Side-chain swaps in a minibinder against a mannose-6-phosphate isomerase domain protein

The target was mannose-6-phosphate isomerase type II C-terminal domain-containing protein.

Target sequence: MNYSETRPWGLFTNLYDQSHTKVKSLEVKPHQKLSLQSHEKRSEHWMVVKGTATIHLDGKKFDLHPGEHVFIPVTSKHRLENATDEMIEVIEVQTGSYFGEDDIIRYEDDYNRR

Starting binder: DQLELVKRIFRMFIAAIEAAENNPNVKFYSAEAPGASSSSGAHPMTDEELRRHRGLFQRLLARAEAQ

The two are predicted to dock like this:
Amino acid sequence: MNYSETRPWGLFTNLYDQSHTKVKSLEVKPHQKLSLQSHEKRSEHWMVVKGTATIHLDGKKFDLHPGEHVFIPVTSKHRLENATDEMIEVIEVQTGSYFGEDDIIRYEDDYNRR
Amino acid sequence: DQLELVKRIFRMFIAAIEAAENNPNVKFYSAEAPGASSSSGAHPMTDEELRRHRGLFQRLLARAEAQ
């Protein structure tokens, strides 16, 4: 079932929740960013739908524009950032064996979530 | 229908991968550890990686269509 959850950086909407795959839509407010994180049991694909997203991936930083993609394998350190004055939208497809929040390792979090 | 939206999303990924396969100016990035060479951080996908990831989304689409 589809549901949305607010976060300090914006909101996400769950679109698909199977044992093998989870799909979310992420909406990130201007000048906000998610935590720098990694996962041990899932990989992720990100596609930009709206705006210009700044991607942090294993120590590199680069921008993606609508229709552009990135694959984030297990254990890679990654962060989604909106460095622009406009809302961005990103589709996230998670694949792997486990999608629980206790598989999130956070390294940097602008909102002090502990 | 939410399932139809999800199928459309998987088709969008497949189309984007096919565009990258057919046009070297279209970029699809990966952080996968390639075989012999490991440039630190993200790199444009190789042809083998593109084929592998297209196959993944084709299988995901087929599963969603069977629901």

Binding was never measured, and all structures and outcomes described here are computed predictions.

(1) The first design applied V6L/F13Y to helix 1 of the starting binder, where V6 had touched target L15 and Y16, and F13 target H45, M47, H69 and V93. The pair seemed to diminish predicted affinity greatly. The binder could not be placed reliably, leaving no contacts to explain the loss.

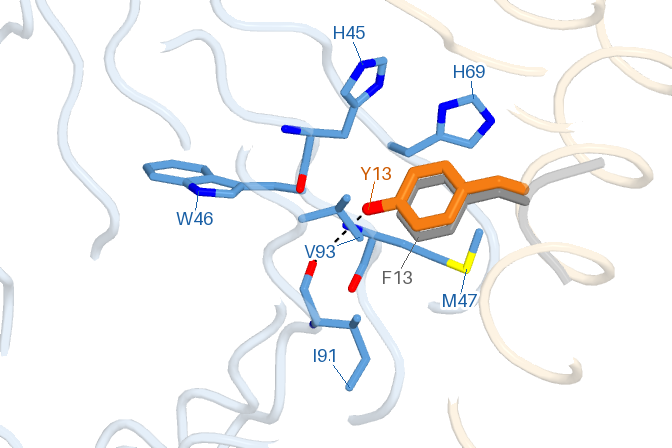
F13Y, with the old side chain gray, the new one orange, and target residues including H45, M47 and H69 blue. In every panel, a dashed line is a polar contact in that particular model; the text follows the consensus of the predictions, so the two can differ.

(2) F10Y/F57M replaced binder rings that had rested on target Y16, V23 and V93, and on H45 and V93, respectively. Against the parent, meaning the best design so far, it likely tied on predicted binding and was not kept. Both new residues retained those partners, suggesting some tolerance for other large side chains.

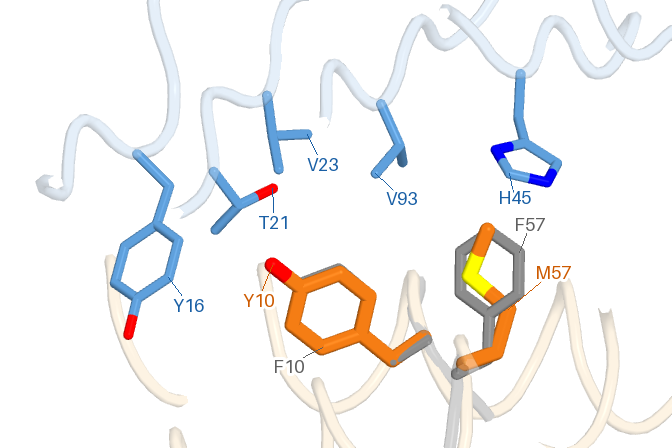
F10Y/F57M beside target Y16, V23, H45 and V93.

(3) F13M/F57N/A64D changed two binder phenylalanines that shared target H45 and V93, and a helix 2 alanine that grazed target Y16. Owing to these swaps, the modelled complex weakened sharply. No dependable binding arrangement emerged, although removing rings and adding polar groups plausibly suited this largely hydrophobic surface poorly.

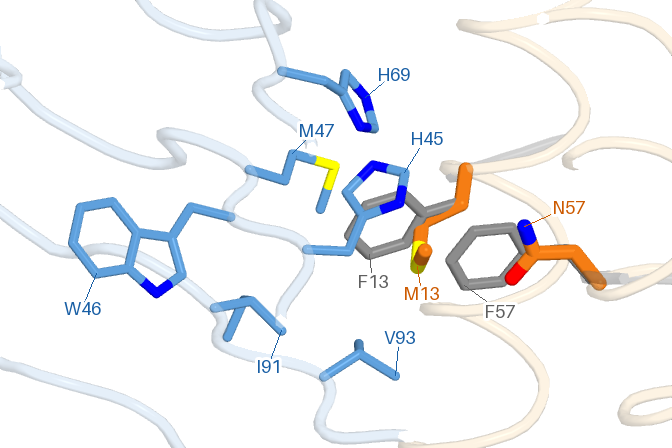
F13M/F57N among target H45, M47, H69 and V93.

(4) V6Y/A31S/A42V altered the binder valine on target L15 and Y16, along with two loop alanines. A31 had touched target L57 and P73 and shared a backbone hydrogen bond with F71, while binder A42 had met target F62. Versus the parent, the design was predicted to bind worse. S31 hydrogen-bonded to target D58 and S76, Y6 bonded to the target L15 backbone, and V42 added target L57 and K60. These gains may not have offset losses that included the backbone bond to F71.

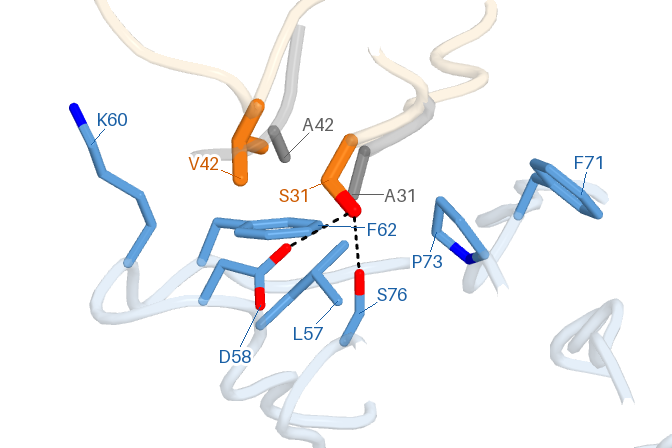
A31S/A42V with target L57, D58, F62, F71 and S76.

(5) M45A shortened a binder loop residue that had lain against target F71. The swap seemed to help predicted binding and was carried forward. A45 made no lasting contact, but the binder's K27 backbone bonded to target E68, and binder I9 and F13 found target V23 and I91, respectively. Removing bulk may have let the binder settle more favorably.

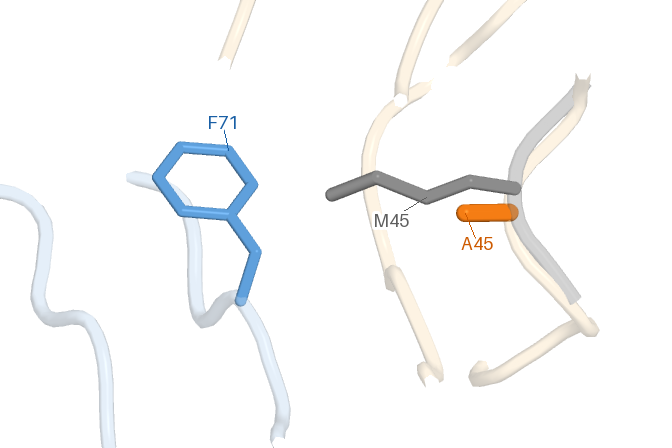
M45A next to target F71.

(6) N25D/P34K/A45M restored that methionine and placed charges in the binder's loops. Of the old residues, only N25 had even brushed the target, at E68. The swaps appeared to lower computed affinity. D25 and K34 held no target partner, M45 only skimmed target H69 and F71, and binder K27 lost its backbone pairing with H69. This fitted the idea that bulk at binder position 45 hindered seating, without isolating it.

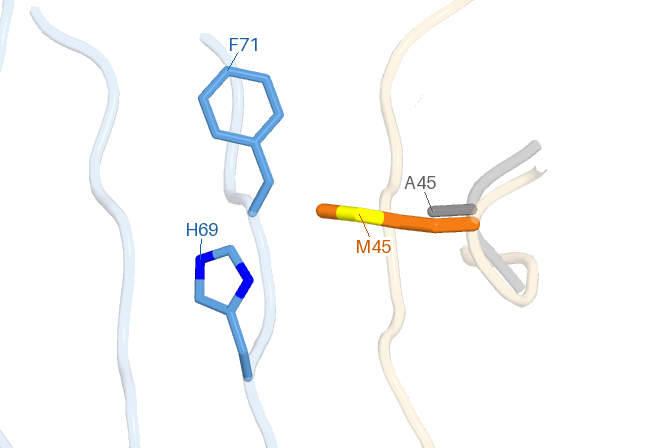
A45M near target H69 and F71.

(7) S39E put an acid at a binder loop position with no persistent target contact. Against the parent, it likely drew level on predicted binding, and serine was retained. The glutamate also found no partner, which probably explained the indifference.

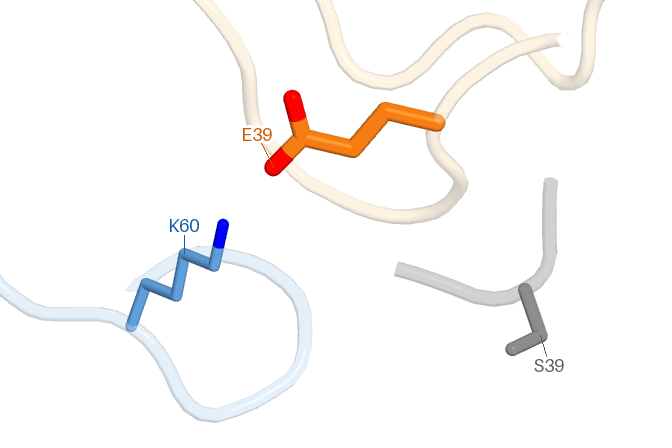
S39E near target K60, with the old binder laid onto the new pose.

(8) K27Y/F28L/Y29L changed the binder's first strand and the residue before it. K27 had engaged target E68 and H69, F28 target H69, and Y29 target F62, L64 and V70. The design bound worse than the parent in the prediction. L28 kept its partner and L29 kept the backbone pairing with target H69 and F71, but L29 lost target L64 and Y27 made only glancing contact. Lost hydrogen bonds at position 27 and thinner packing may both have mattered.

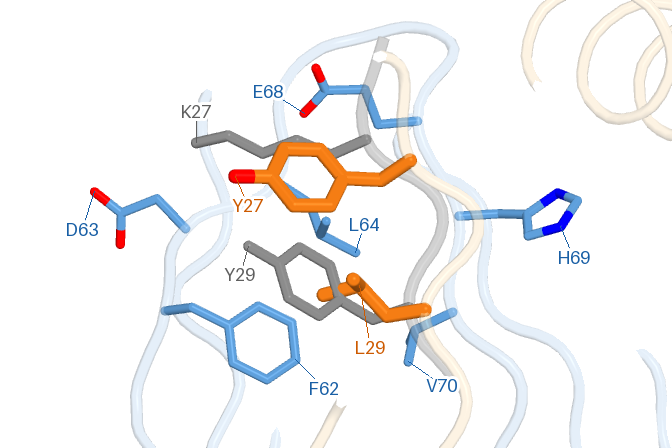
K27Y/Y29L along target F62, L64, E68, H69 and V70.

(9) S38G/L56E changed a binder loop serine with no regular partner and a helix 2 leucine that had leaned on target H45. With these swaps the modelled complex strengthened, and the design became the parent. G38 remained free of the target, while E56 hydrogen-bonded to H45. A carboxylate suits a histidine's ring NH, making E56 the likelier contributor, though neither swap was tried alone.

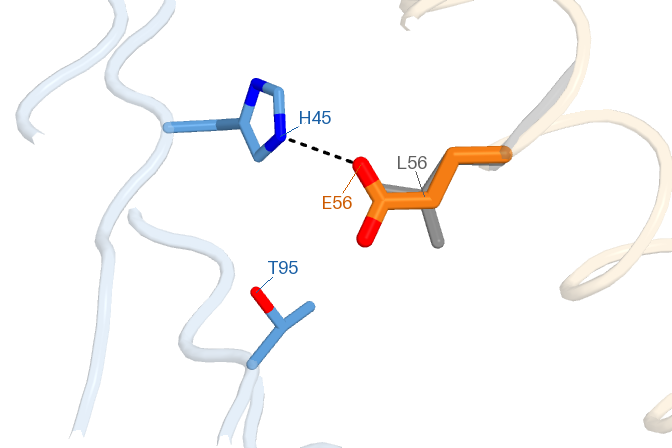
L56E beside target H45 and T95.

(10) V6A/I17V/E56Q trimmed binder V6, which lay on target Y16, and binder I17, which grazed target H69, and neutralized the acid bonded to target H45. The combination seemed to hurt predicted binding. A6 still touched Y16 and Q56 still bonded to H45, but V17 fell out of contact. A weaker, uncharged hydrogen bond or reduced hydrophobic bulk could have been responsible.

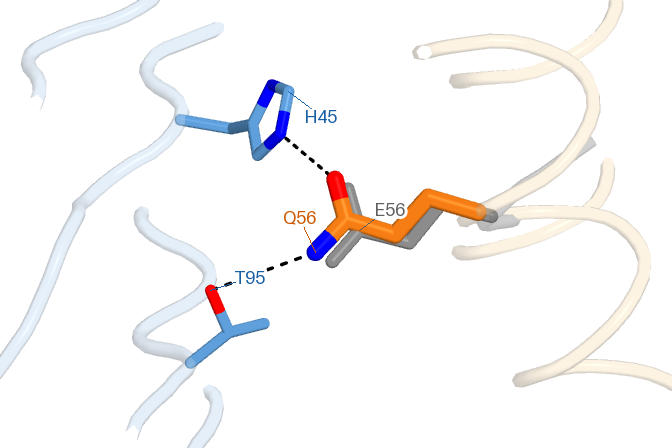
E56Q with target H45 and T95.

(11) In L3I/A16L/F57L, binder L3 had lightly touched target Y16, A16 had skimmed target M47 and G67, and F57 had covered target H45 and V93. The swaps seemed to reduce predicted affinity. I3 and L16 packed more closely, but L57 no longer reached V93, and binder K27 lost its bond to target E68. The shorter reach at position 57 or crowding at 16 may have outweighed the added packing.

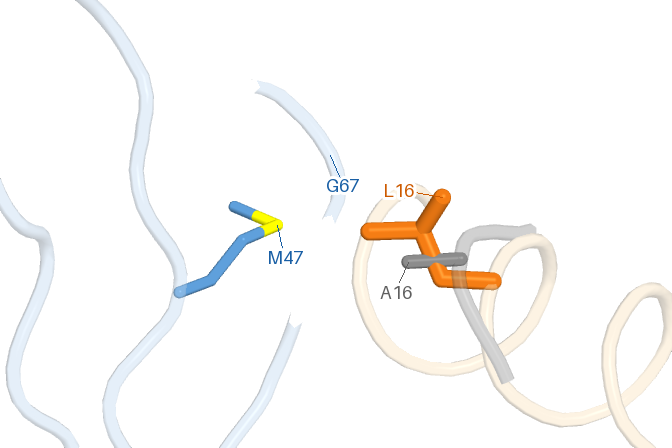
A16L facing target M47 and G67.

(12) V26A/G41L/E56L removed the binder's acid at target H45 and changed two loop residues, V26 faintly touching target G67 and E68, and G41 target D58 and K60. Against the parent, it likely lost heavily on predicted binding. L41 rested on K60, but A26 lost contact and L56 could not hydrogen-bond to H45. Binder backbone bonds to target E68 and K60 also vanished, so the cost may have been shared.

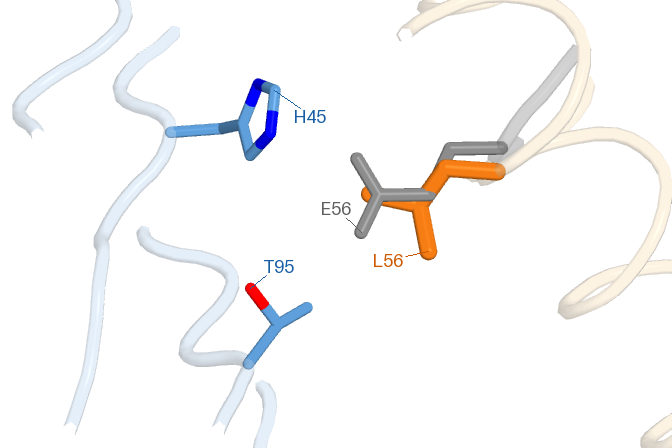
E56L near target H45 and T95.

(13) I17Y/E32D enlarged a binder residue just reaching target H69 and shortened one lying on target F71. Owing to the pair, the computed complex became much weaker. Y17 packed against H69 and bonded to target H45, while D32 left F71, and binder F10 left target V93. Aspartate was perhaps too short, or the tyrosine displaced helix 1.

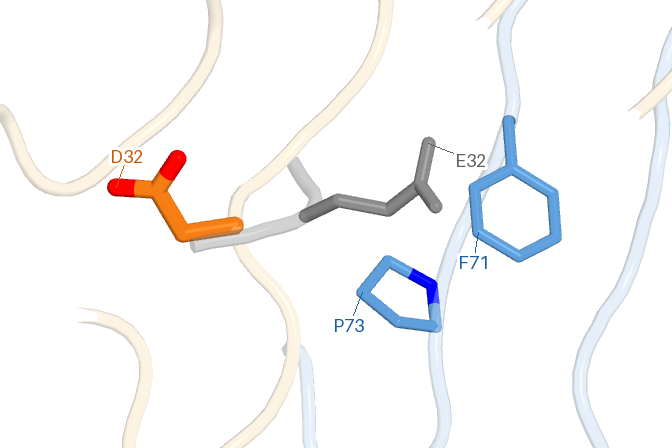
E32D beside target F71 and P73.

(14) A31V enlarged the binder alanine that sat on target L57 and P73 and paired with the F71 backbone. Versus the parent, it was expected to bind worse. V31 kept the packing but not the backbone bond, and binder E32 came off F71. Serine had also lost that bond, suggesting room for little more than a methyl group.

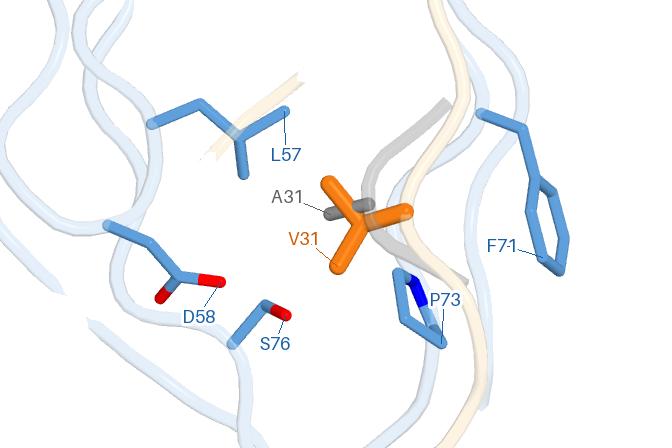
A31V among target L57, F71 and P73.

(15) E32D/A42P/A45L changed three binder loop residues. E32 had lain on target F71, A42 had touched target L57 and bonded through its backbone to K60, and A45 had no stable partner. The swaps seemed to harm predicted binding severely. Neither D32 nor L45 held the target, and binder A31 lost its pairing with F71. P42 touched target K60 and F62 without the hydrogen bond, possibly because proline constrains the backbone and lacks an amide hydrogen.

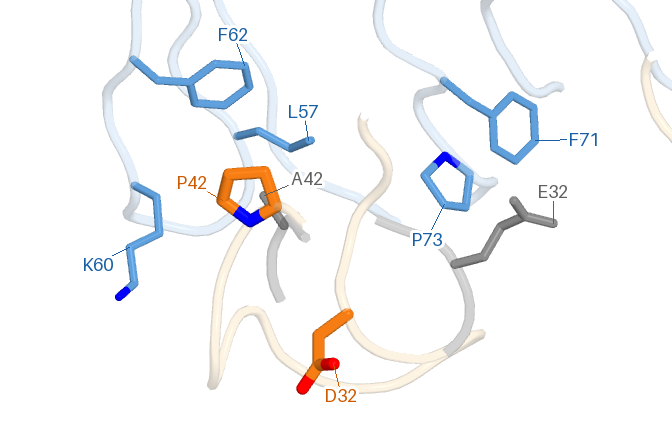
E32D/A42P with target K60, F62, F71 and P73.

(16) A16G/E49Q/L50K removed a binder methyl group that grazed target M47 and G67, and changed two helix 2 residues lacking steady target contact. It seemed to enhance predicted affinity, and all three swaps were kept. Their own contacts were unchanged, but binder F13 gained target W46, and binder K27 bonded to the target D63 backbone. Glycine may have allowed a closer approach, although the contacts did not single out a cause.

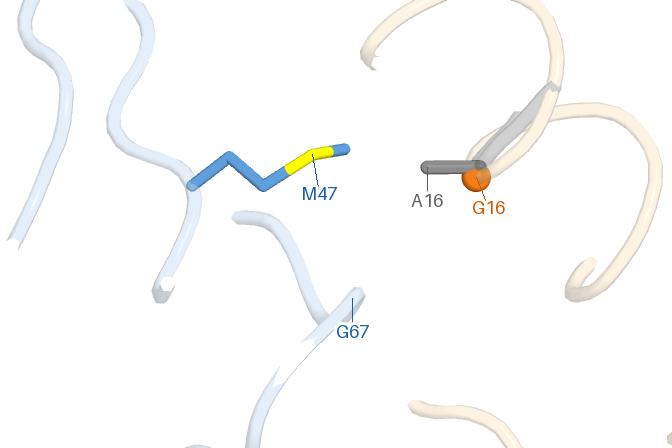
A16G facing target M47 and G67.

(17) H53L replaced a histidine in binder helix 2 that had touched target H45 and F71. Against the parent, it likely lost on computed binding. L53 kept only F71, and binder E56 lost its bond to H45, suggesting that the binder's histidine had helped to organize this polar contact.

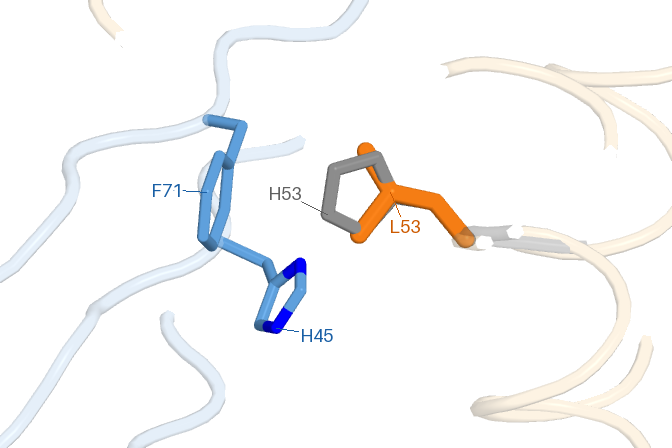
H53L with target H45 and F71.

(18) F10I/Y29L/F57V exchanged three binder rings for aliphatic groups. F10 had covered target Y16, V23 and V93, Y29 target F62, and F57 target H45 and V93. With these swaps the modelled complex weakened greatly. L29 preserved its contacts, whereas I10 disengaged and V57 scarcely reached H45. The short, branched side chains probably could not fill the space left by the phenylalanines.

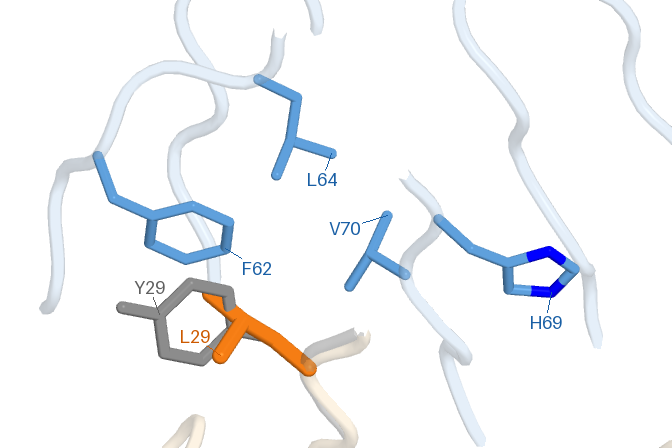
Y29L beside target F62, L64, H69 and V70.

(19) M12F/F13Y changed binder M12, marginally touching target M47 and V49, and binder F13, set among target H45, W46, M47, H69, I91 and V93. Versus the parent, it was predicted to bind about equally well and was not adopted. F12 rested on M47, and Y13 kept the ring's contacts while bonding to the backbone of target H45, M47 and I91. Those bonds may only have repaid the cost of burying a hydroxyl. This tolerance cast suspicion on V6L in the first design, although the backgrounds differed.

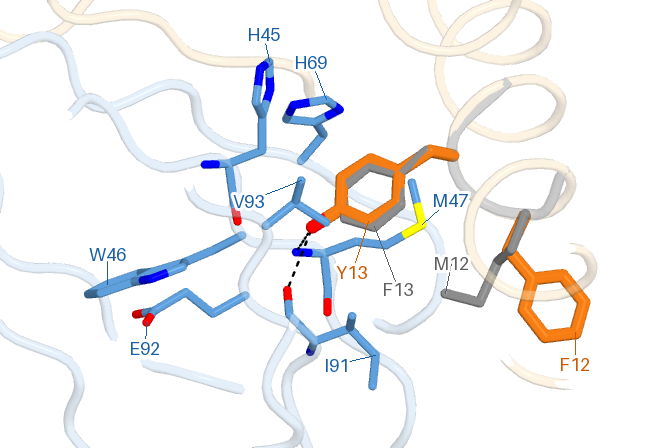
M12F/F13Y among target H45, W46, M47, I91 and V93.

The best design was therefore design 16, which carried A16G/S38G/M45A/E49Q/L50K/L56E. It was predicted to bind far better than the starting binder, with a confidently modelled interface.

Final binder: DQLELVKRIFRMFIAGIEAAENNPNVKFYSAEAPGASGSSGAHPATDEQKRRHRGEFQRLLARAEAQ

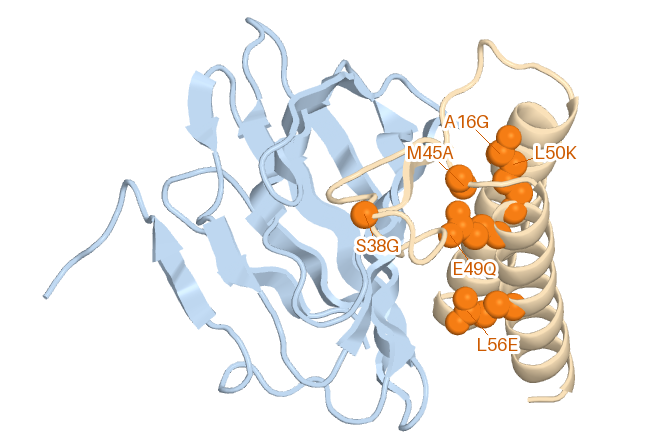
The final complex, with the target pale blue, the binder pale orange and the side chains that differ from the start as orange spheres.

Overall, the predictions favored large, mostly nonpolar side chains at binder positions 10, 13 and 57, covering the target's strands around Y16, V23, H45, M47 and V93. Phenylalanine served at all three, and tyrosine at 10 or 13 and methionine at 57 each appeared in a design that tied. Designs with isoleucine at 10, methionine at 13, or leucine, valine or asparagine at 57 fared worse, as did all that replaced binder V6, though always alongside other swaps. Beside target H45, the preferred binder residues were histidine at 53 and glutamate at 56.

The predictions also favored backbone pairing of binder K27, Y29 and A31 with target H69 and F71, supported by binder E32 on F71 and binder A42 at target K60. Single swaps supported alanine at binder positions 31 and 45, while combined swaps pointed less firmly to small residues at 16 and 42. The changes to avoid were shrinking the central rings and adding bulk that disturbed the backbone hydrogen bonds, even when it brought new side-chain contacts.